# Nanobody recognition of a DUF1904 domain-containing protein

A glutamate on one helix of the target, a DUF1904 domain-containing protein from Entomoplasmatales, drew contacts from two loops of the starting nanobody. All structures and binding effects described here were predicted by computation, not observed in experiments.

Target sequence: MPIIKFSGVTQQRVEEYAKKIDEIAELIVAKSENIMFIYEGSKIYPIKDGQSSIYISVEWMSRVDKEQLLTNHLVNFFKNDSDKVGVFFTDMNNKWYMNGNKIG

Starting nanobody: QVQLVESGGGLVQAGGSLRLSCAASGFTFIKGVFYWYRQAPGKEREWVAAITTLFGVKEYADSVKGRFTISRDNAKNTVYLQMNSLKPEDTAVYYCYVETEGKYWGQGTQVTVSA

Modelled complex:
């Protein structure tokens, strides 16, 4: 179950990206209902030349062969918001629980 | 049995063009991701391009962006790689790979770009 957290961008931009959920699900071989997009109301420092970095954290059951595909999709969308779009992947390693039940 | 058959490889001079095809057989074309990979002698296999079947999201490695175009014909269960402005560095065996409910590799097609 992929969790995608966005820092350094506006809520509106995250909502716009999230509208692509069905094509993202196809790209990473996931069900749309199993993807979470999380907006963080955060600022990232330093700010240089009027521009802040964007940080995107992806927690998922590891899909190493999909990392570059999802990264490209994210960067292509957010490159107009910042020259620095960072994407970091963390493996859930079967430690994901929902309503008290282990689901992955 | 699912099979992927690449075709369209060959010998071409630098600056030339080739169009590779990957025909899938043994299943009805469904939701999936098709890839082109390539492997030069003595090097690791590297990703070149990908396309999703339903939404048609296209992705390219930096080394081929602007020169190569991936496309699909879902009615024929076929994916294409149009390779323009070919360079000697593009010389490799090109492999089709698909991930759907399973993972399947083609046997590869040789592309040789002479100076």
């Amino acid at each position: 179950m992929p969790i995608i957290k966005f820092s350094g961008v506006t809520q509106q931009r995250v909502e716009e990206y999230a509208k692509k959920i069905d094509e993202i699900a196809e790209l990473i071989v996931a069900k749309s209902e199993n993807i979470m997009f999380i907006y963080e109301g955060s600022k990232i420092y330093p700010i240089k030349d009027g521009q802040s970095s964007i940080y995107i954290s992806v927690e998922w059951m590891s899909r190493v062969d999909k990392e570059q595909l999802l990264t490209n999709h994210l960067v292509n969308f957010f490159k107009n918001d910042s020259d620095k779009v960072g994407v970091f992947f963390t493996d859930m390693n079967n430690k994901w629980y929902m309503n008290g039940n282990k689901i992955g | 049995q699912v099979q992927l058959v690449e075709s369209g490889g060959g010998l071409v001079q630098a600056g030339g063009s080739l169009r590779l095809s990957c025909a899938a057989s043994g299943f009805t074309f469904i939701k999936g991701v098709f890839y082109w990979y390539r492997q030069a002698p003595g090097k690791e296999r590297e990703w070149v391009a990908a396309i999703t079947t339903l939404f048609g999201v296209k992705e390219y490695a930096d080394s081929v962006k602007g020169r190569f175009t991936i496309s699909r014909d879902n009615a024929k269960n076929t994916v294409y790689l149009q390779m323009n402005s070919l360079k000697p560095e593009d010389t490799a065996v090109y492999y089709c790979y698909v991930e759907t409910e399973g993972k399947y590799w083609g046997q590869g097609t040789q592309v040789t770009v002479s100076a």

That glutamate, Glu26, met the binder's CDR1 and CDR2, while a second helical stretch of the target presented Lys66, Leu69 and Asn72. Each step mutated the best binder so far, called the template. Numbering is sequential along each chain and follows no antibody scheme.

## 1. Tyr35 to Trp

In CDR1, Tyr35 hydrogen-bonded to target Lys66 and rested against Leu69. Its mutation to Trp was predicted to be neutral, and the template was unchanged. Trp kept only the Leu69 contact, suggesting that the hydrogen bond contributed little.

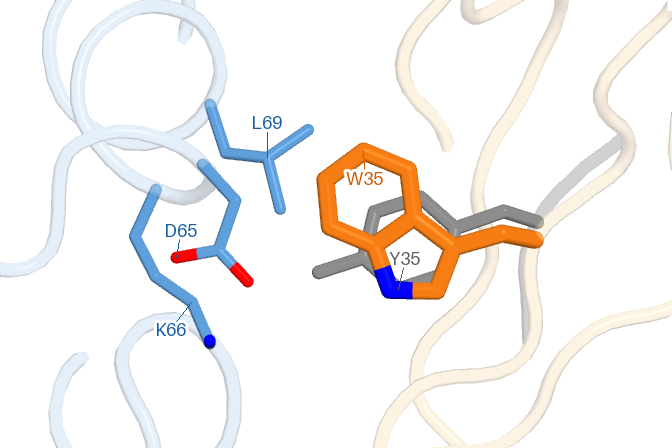
Tyr35 to Trp beside target Asp65, Lys66 and Leu69, with the old side chain gray, the new one orange and target residues blue. Only one of the repeated predictions is pictured each time, with dashes for its possible hydrogen bonds; the text goes by what most predictions agree on, which may be fewer bonds.

## 2. Thr52 to Lys and Leu54 to Gly

Within CDR2, Thr52 lay against target Glu26 and Leu27, and the Leu54 backbone bonded to Glu26. Replacing them with Lys and Gly was predicted to be severely deleterious. No reliable binding arrangement emerged, perhaps because lysine crowded the helix or glycine loosened the loop.

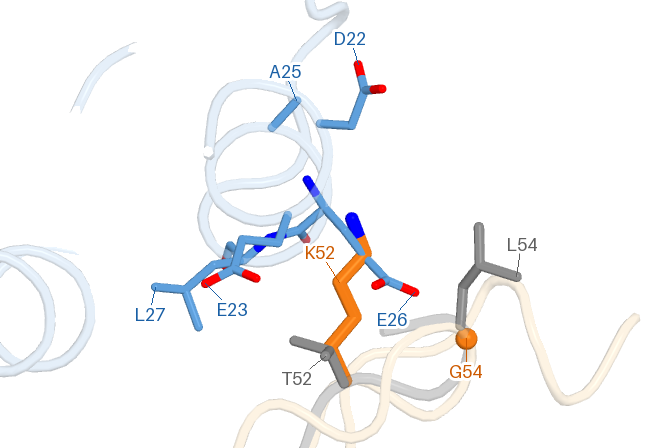
Thr52 to Lys and Leu54 to Gly, overlaid on the template's pose near target Glu23, Glu26 and Leu27.

## 3. Leu54 to Lys and Glu59 to Gln

Leu54 held target Glu26 through its backbone, while Glu59, also in CDR2, touched target Leu69 and hydrogen-bonded to Asn72. The two mutations were predicted to be beneficial and entered the template. Lys54 preserved the backbone bond, and Gln59 added a bond to the Leu69 backbone. Either that bond or a positive charge near the acidic helix could explain the gain.

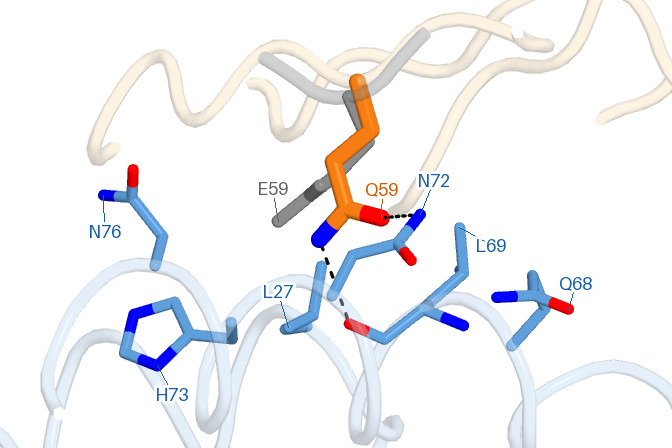
Glu59 to Gln among target Leu69, Asn72 and His73.

## 4. Gly32 to Asn and Val33 to Tyr

In CDR1, Gly32 grazed target Glu26 and Val33 leaned on target Leu27. Enlarging both was predicted to be very harmful. The complex could no longer be modelled with confidence, possibly for lack of room, though neither mutation was tested alone.

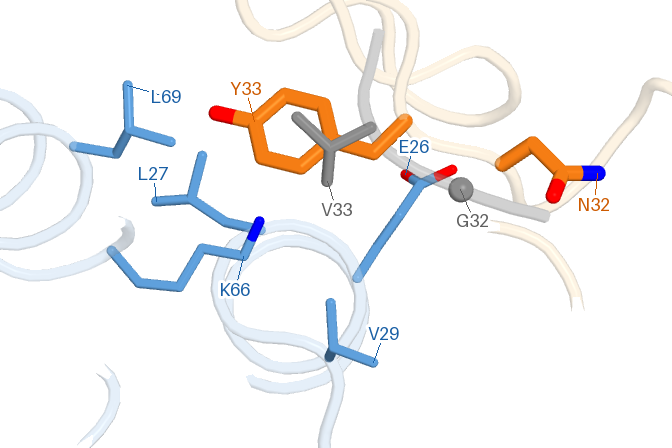
Gly32 to Asn and Val33 to Tyr near target Glu26, Leu27 and Val29.

## 5. Thr52 to Ile

In this template, Thr52 hydrogen-bonded to target Glu26 as well as touching it and Leu27. Isoleucine alone was predicted to be strongly deleterious. The binder's placement became uncertain, plausibly because a bulkier, nonpolar group had replaced a hydroxyl beside the carboxylate.

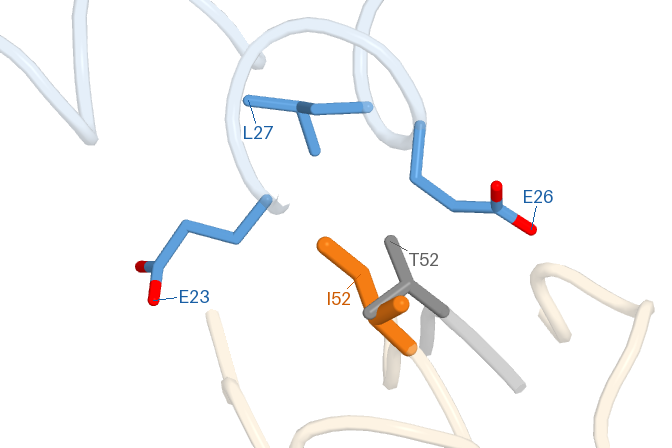
Thr52 to Ile with target Glu23, Glu26 and Leu27.

## 6. Tyr35 to Ser and Thr52 to Asp

Tyr35 contacted target Lys66 and Leu69, and Thr52 bonded to target Glu26. The Ser and Asp combination was predicted to be highly harmful, leaving no dependable contacts to inspect. Repulsion between Asp52 and Glu26 was a likely cause, although Ser35 may have contributed.

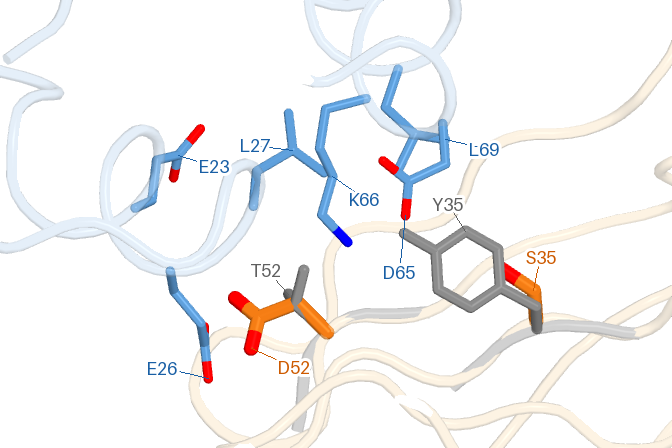
Tyr35 to Ser and Thr52 to Asp, overlaid on the template's pose near target Glu26, Lys66 and Leu69.

## 7. Phe55 to Met and Lys103 to Thr

Phe55 in CDR2 covered target Asp22, Glu23 and Glu26, whereas Lys103 in CDR3 only brushed target Asp65. Together, their mutations were predicted to be severely deleterious. No convincing complex formed in the model. Loss of the broad aromatic surface may have mattered, but the two effects were not separated.

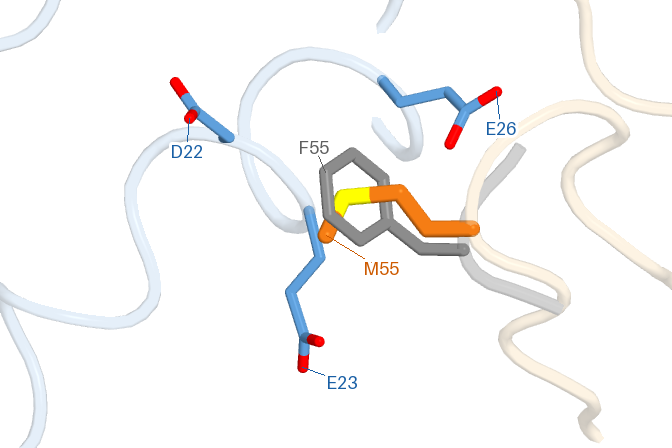
Phe55 to Met beside target Asp22, Glu23 and Glu26.

## 8. Val33 to Ala and Ala50 to Thr

Val33 touched target Leu27, and Ala50 in CDR2 scarcely reached target Leu69. Predicted to be harmless, this pair of mutations was not retained. Ala33 lost steady contact while Thr50 settled against Leu69, so the changes may have offset each other.

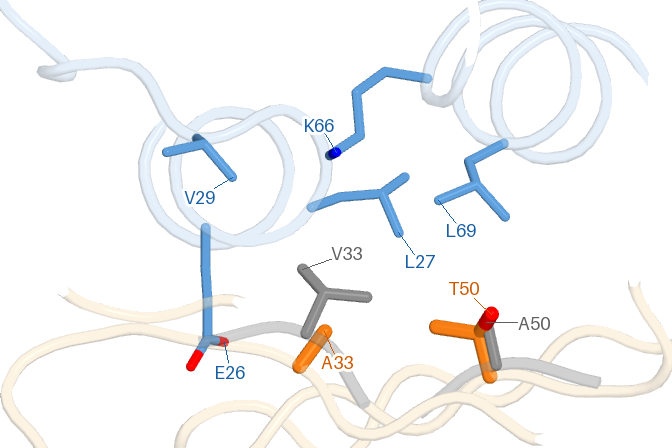
Val33 to Ala and Ala50 to Thr near target Leu27, Lys66 and Leu69.

## 9. Tyr35 to Gly

Glycine removed the side chain with which Tyr35 reached target Lys66 and Leu69. The effect was predicted to be neutral, and the template stood. Gly35 made no lasting contact, but binder Lys103 gained a salt bridge to target Asp65. The tyrosine was apparently dispensable, or its loss was compensated.

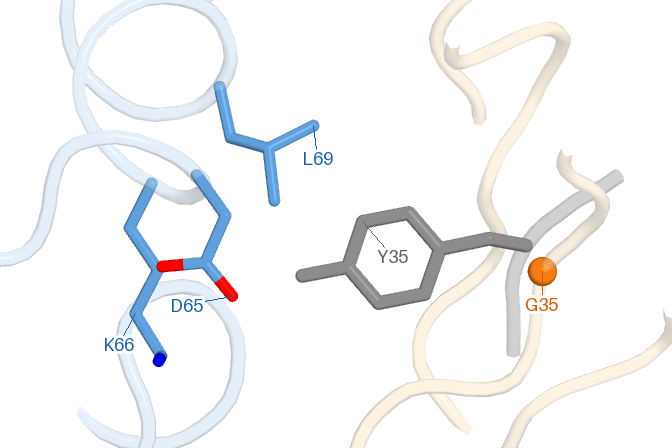
Tyr35 to Gly with target Asp65, Lys66 and Leu69.

## 10. Tyr35 to Met

The same tyrosine, bonded to target Lys66 and touching Leu69, was next replaced by methionine. This mutation was predicted to be helpful and was carried forward. Met35 packed against both residues, although binder Val33 lost contact with target Leu27. A flexible, nonpolar chain probably fitted this surface better than a ring, while supplying packing that glycine could not.

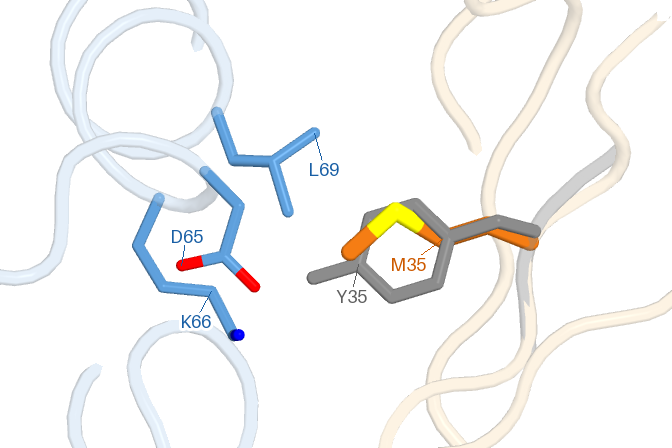
Tyr35 to Met beside target Asp65, Lys66 and Leu69.

## 11. Phe55 to Asn and Glu99 to Gln

Phe55 spanned target Asp22, Glu23 and Glu26. Glu99 in CDR3 touched target Val29 and formed a salt bridge with Lys66, close to the like-charged Asp65. Introducing the two amides was predicted to be deleterious. Asn55 hydrogen-bonded to Asp22 and Glu26, and Gln99 to Lys66, but these bonds seemingly could not replace the ring, the salt bridge or both.

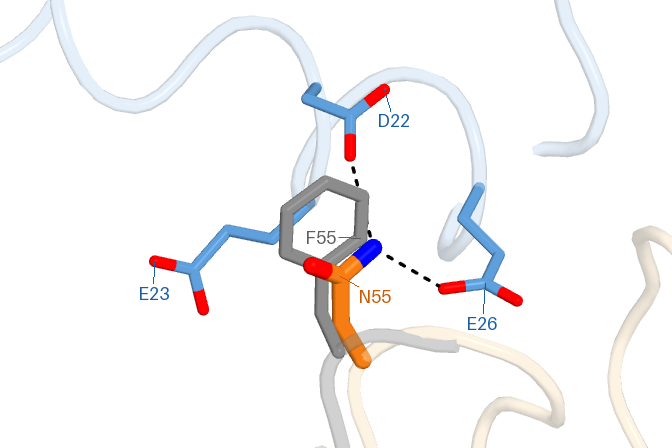
Phe55 to Asn near target Asp22, Glu23 and Glu26.

## 12. Gln59 to Glu

Gln59 bonded to target Asn72 and the Leu69 backbone. Reversion to glutamate was predicted to be neutral, so the template kept Gln. Glu59 lost both bonds but lay against target Leu27, Leu69 and Asn72. The bonds thus seemed inessential, hinting that Lys54 had mattered more in step 3.

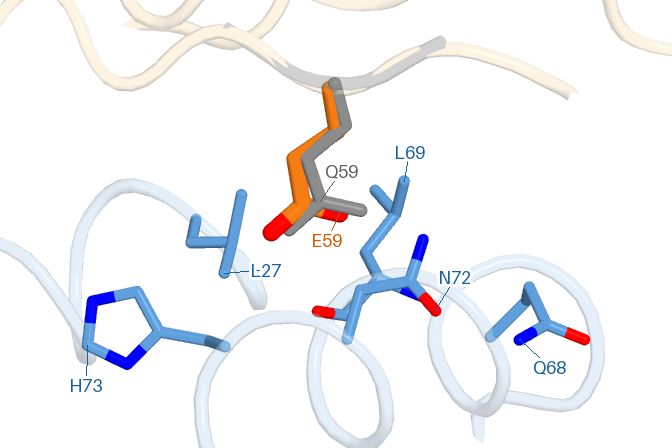
Gln59 to Glu among target Leu27, Leu69 and Asn72.

## 13. Thr52 to Ser

Thr52 bonded to target Glu26 and touched Leu27. Trimming it to serine was predicted to be harmless, though the template did not change. Ser52 kept the bond but lost Leu27, and binder Thr53 lost its backbone bond to Glu26. A small side chain with a hydroxyl appeared sufficient.

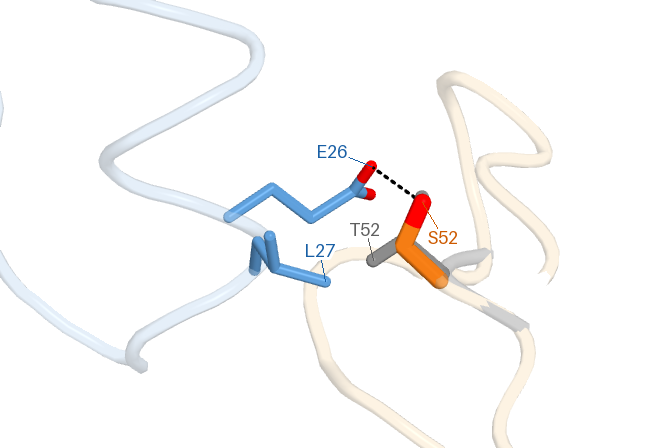
Thr52 to Ser beside target Glu26 and Leu27.

## 14. Thr52 to Tyr and Gln59 to Leu

Thr52 hydrogen-bonded to target Glu26, and Gln59 to target Leu69 and Asn72. Tyr and Leu in their places were predicted to be very harmful, and the binder could not be positioned reliably. Tyrosine was probably too large despite its hydroxyl, though the loss of polarity at position 59 may also have counted.

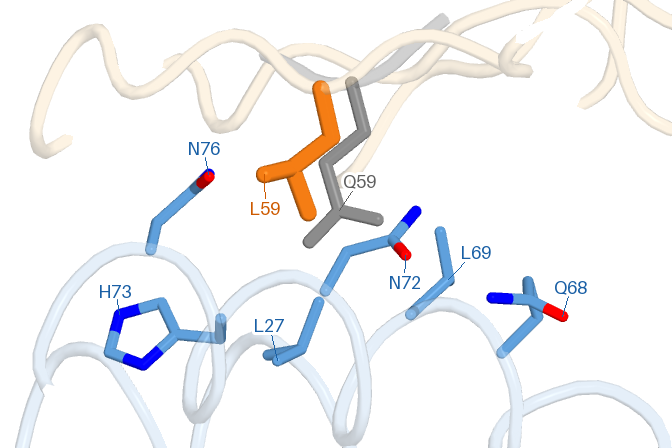
Gln59 to Leu near target Leu69, Asn72 and His73.

## 15. Met35 to Phe and Gln59 to Asp

Met35 rested on target Lys66 and Leu69, while Gln59 bonded to Leu69 and Asn72. This double mutation was predicted to be harmful. Phe35 touched only Leu69, Asp59 bonded only to Asn72, and binder Tyr97 lost a bond to target Asp65. Returning to a rigid ring may have undone methionine's advantage, or aspartate may have been too short.

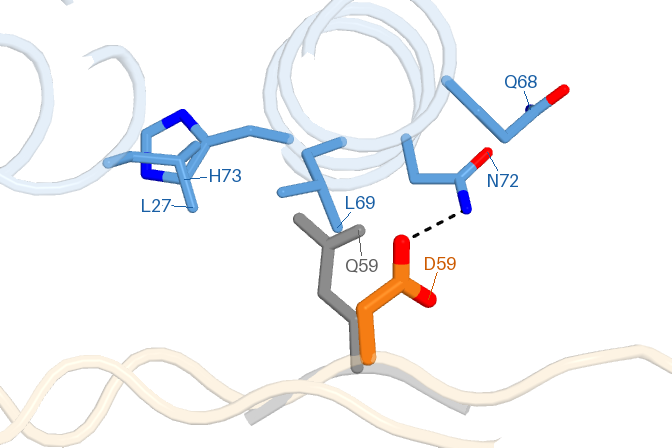
Gln59 to Asp with target Gln68, Leu69 and Asn72.

## 16. Gly32 to Arg and Lys103 to Ser

Gly32 skimmed target Glu26, and Lys103 now formed a salt bridge with target Asp65. Their replacement was predicted to be neutral and was not adopted. Arg32 hardly met Glu26, Ser103 had no stable partner, and binder Thr53 lost a hydrogen bond to Glu26. Neither that bond nor the salt bridge appeared essential.

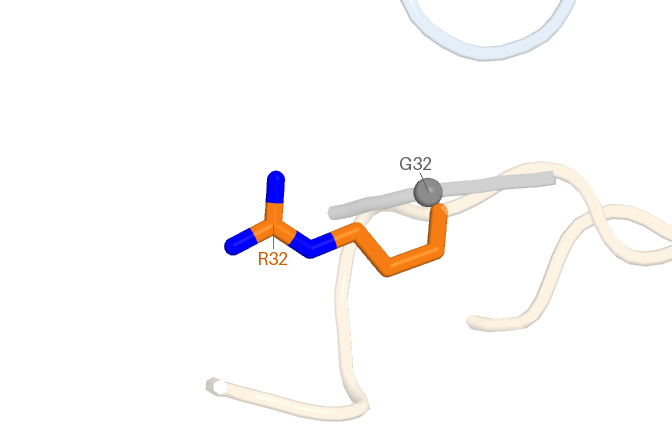
Gly32 to Arg, with no target residue near enough to be drawn.

## 17. Thr53 to Ile and Gln59 to Glu

Thr53 in CDR2 bonded to target Glu26 through both backbone and side chain, and Gln59 bonded to target Leu69 and Asn72. Predicted to be beneficial, the variant became the template.

Ile53 kept the backbone bond and Glu59 the bond to Asn72. The backbones of binder Gly32 and Tyr60 gained bonds to Glu26 and Asn72 respectively, and framework Trp47 reached target Gln68, although binder Tyr97 lost its bond to target Asp65. Since Glu59 alone had been neutral, Ile53 probably drove the gain, perhaps by reseating the loops.

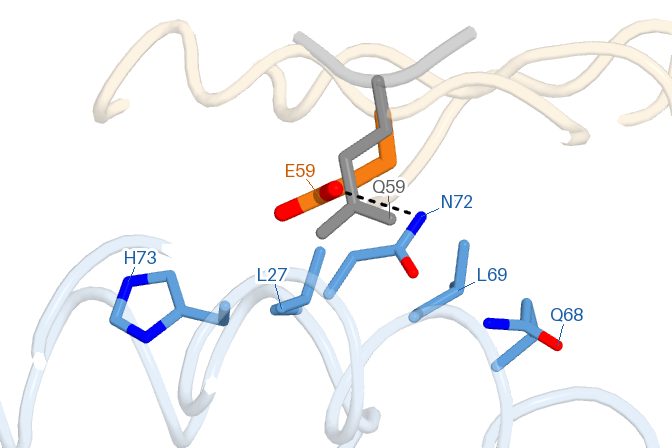
Gln59 to Glu beside target Gln68, Leu69 and Asn72.

## 18. Phe55 to Tyr and Glu99 to Lys

Phe55 lay across target Asp22, Glu23 and Glu26, and Glu99 paired with target Lys66. Mutating both was predicted to be deleterious. Tyr55 retained the ring's contacts, but Lys99 lost the salt bridge, and binder Met35 and Ala50 parted from target Lys66 and Leu69 respectively. Charge reversal was the likelier cause, though it was not isolated.

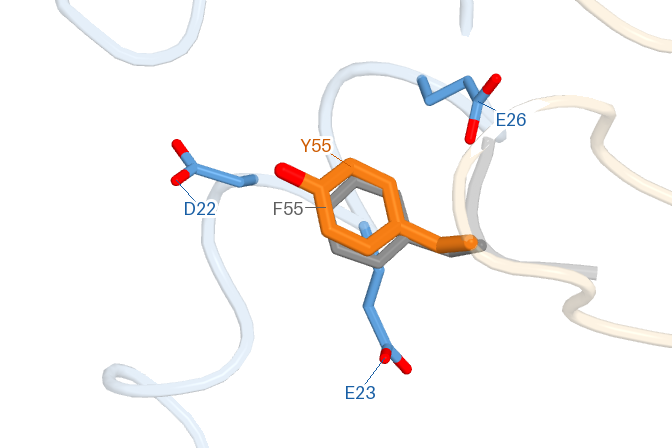
Phe55 to Tyr with target Asp22, Glu23 and Glu26.

## 19. Phe55 to Gly and Val57 to Leu

Phe55 covered the target's acidic patch, where its CDR2 neighbor Val57 touched target Glu23. The change to Gly and Leu was predicted to be harmful. Gly55 kept only its backbone bond to target Glu26, and binder Thr52 lost its own bond to that residue. Leu57 additionally reached target Leu27, apparently without making up for the missing ring.

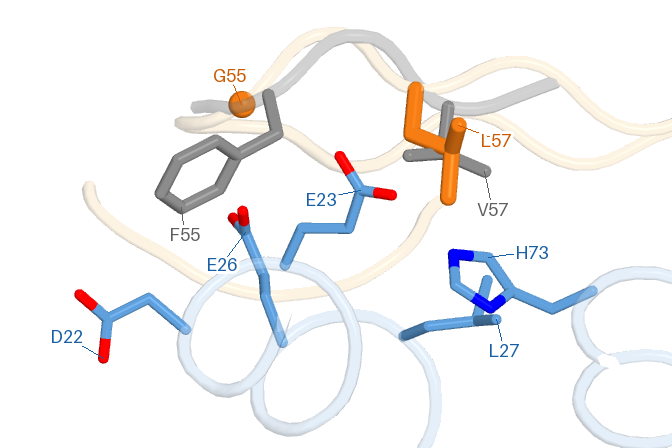
Phe55 to Gly and Val57 to Leu near target Glu23, Glu26 and Leu27.

## The resulting design and the target's preferences

The best design was the template from step 17: QVQLVESGGGLVQAGGSLRLSCAASGFTFIKGVFMWYRQAPGKEREWVAAITIKFGVKEYADSVKGRFTISRDNAKNTVYLQMNSLKPEDTAVYYCYVETEGKYWGQGTQVTVSA

It carried Tyr35 to Met, Thr53 to Ile and Leu54 to Lys, with position 59 back at glutamate. Together these mutations were predicted to be strongly beneficial relative to the start, and the interface was modelled with confidence.

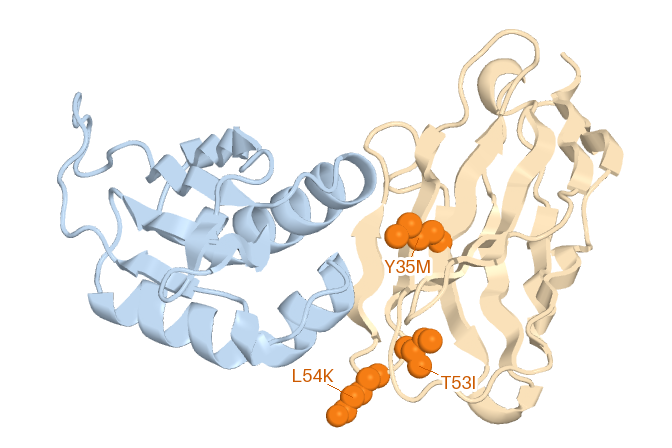
The whole final complex, with the target pale blue, the binder pale orange and side chains that differ from the start as orange spheres.

Above all, the predictions favored a binder that surrounded target Glu26 with backbone hydrogen bonds, here from positions 32 and 53 to 55, and with a small hydroxyl-bearing side chain, Thr or Ser, at 52. Ile53 and Lys54 suited this loop, and Phe55 covered the adjoining acidic residues. On the other helix, they favored flexible Met35 and acidic Glu99 against target Lys66, Trp47 and Ala50 against target Leu69, and Glu or Gln at 59 facing target Asn72.

The predictions argued most clearly against bulky or charged residues at binder position 52. On the evidence of paired mutations only, they also discouraged a large ring at 33, loss of the ring at 55 and loss of the negative charge at 99.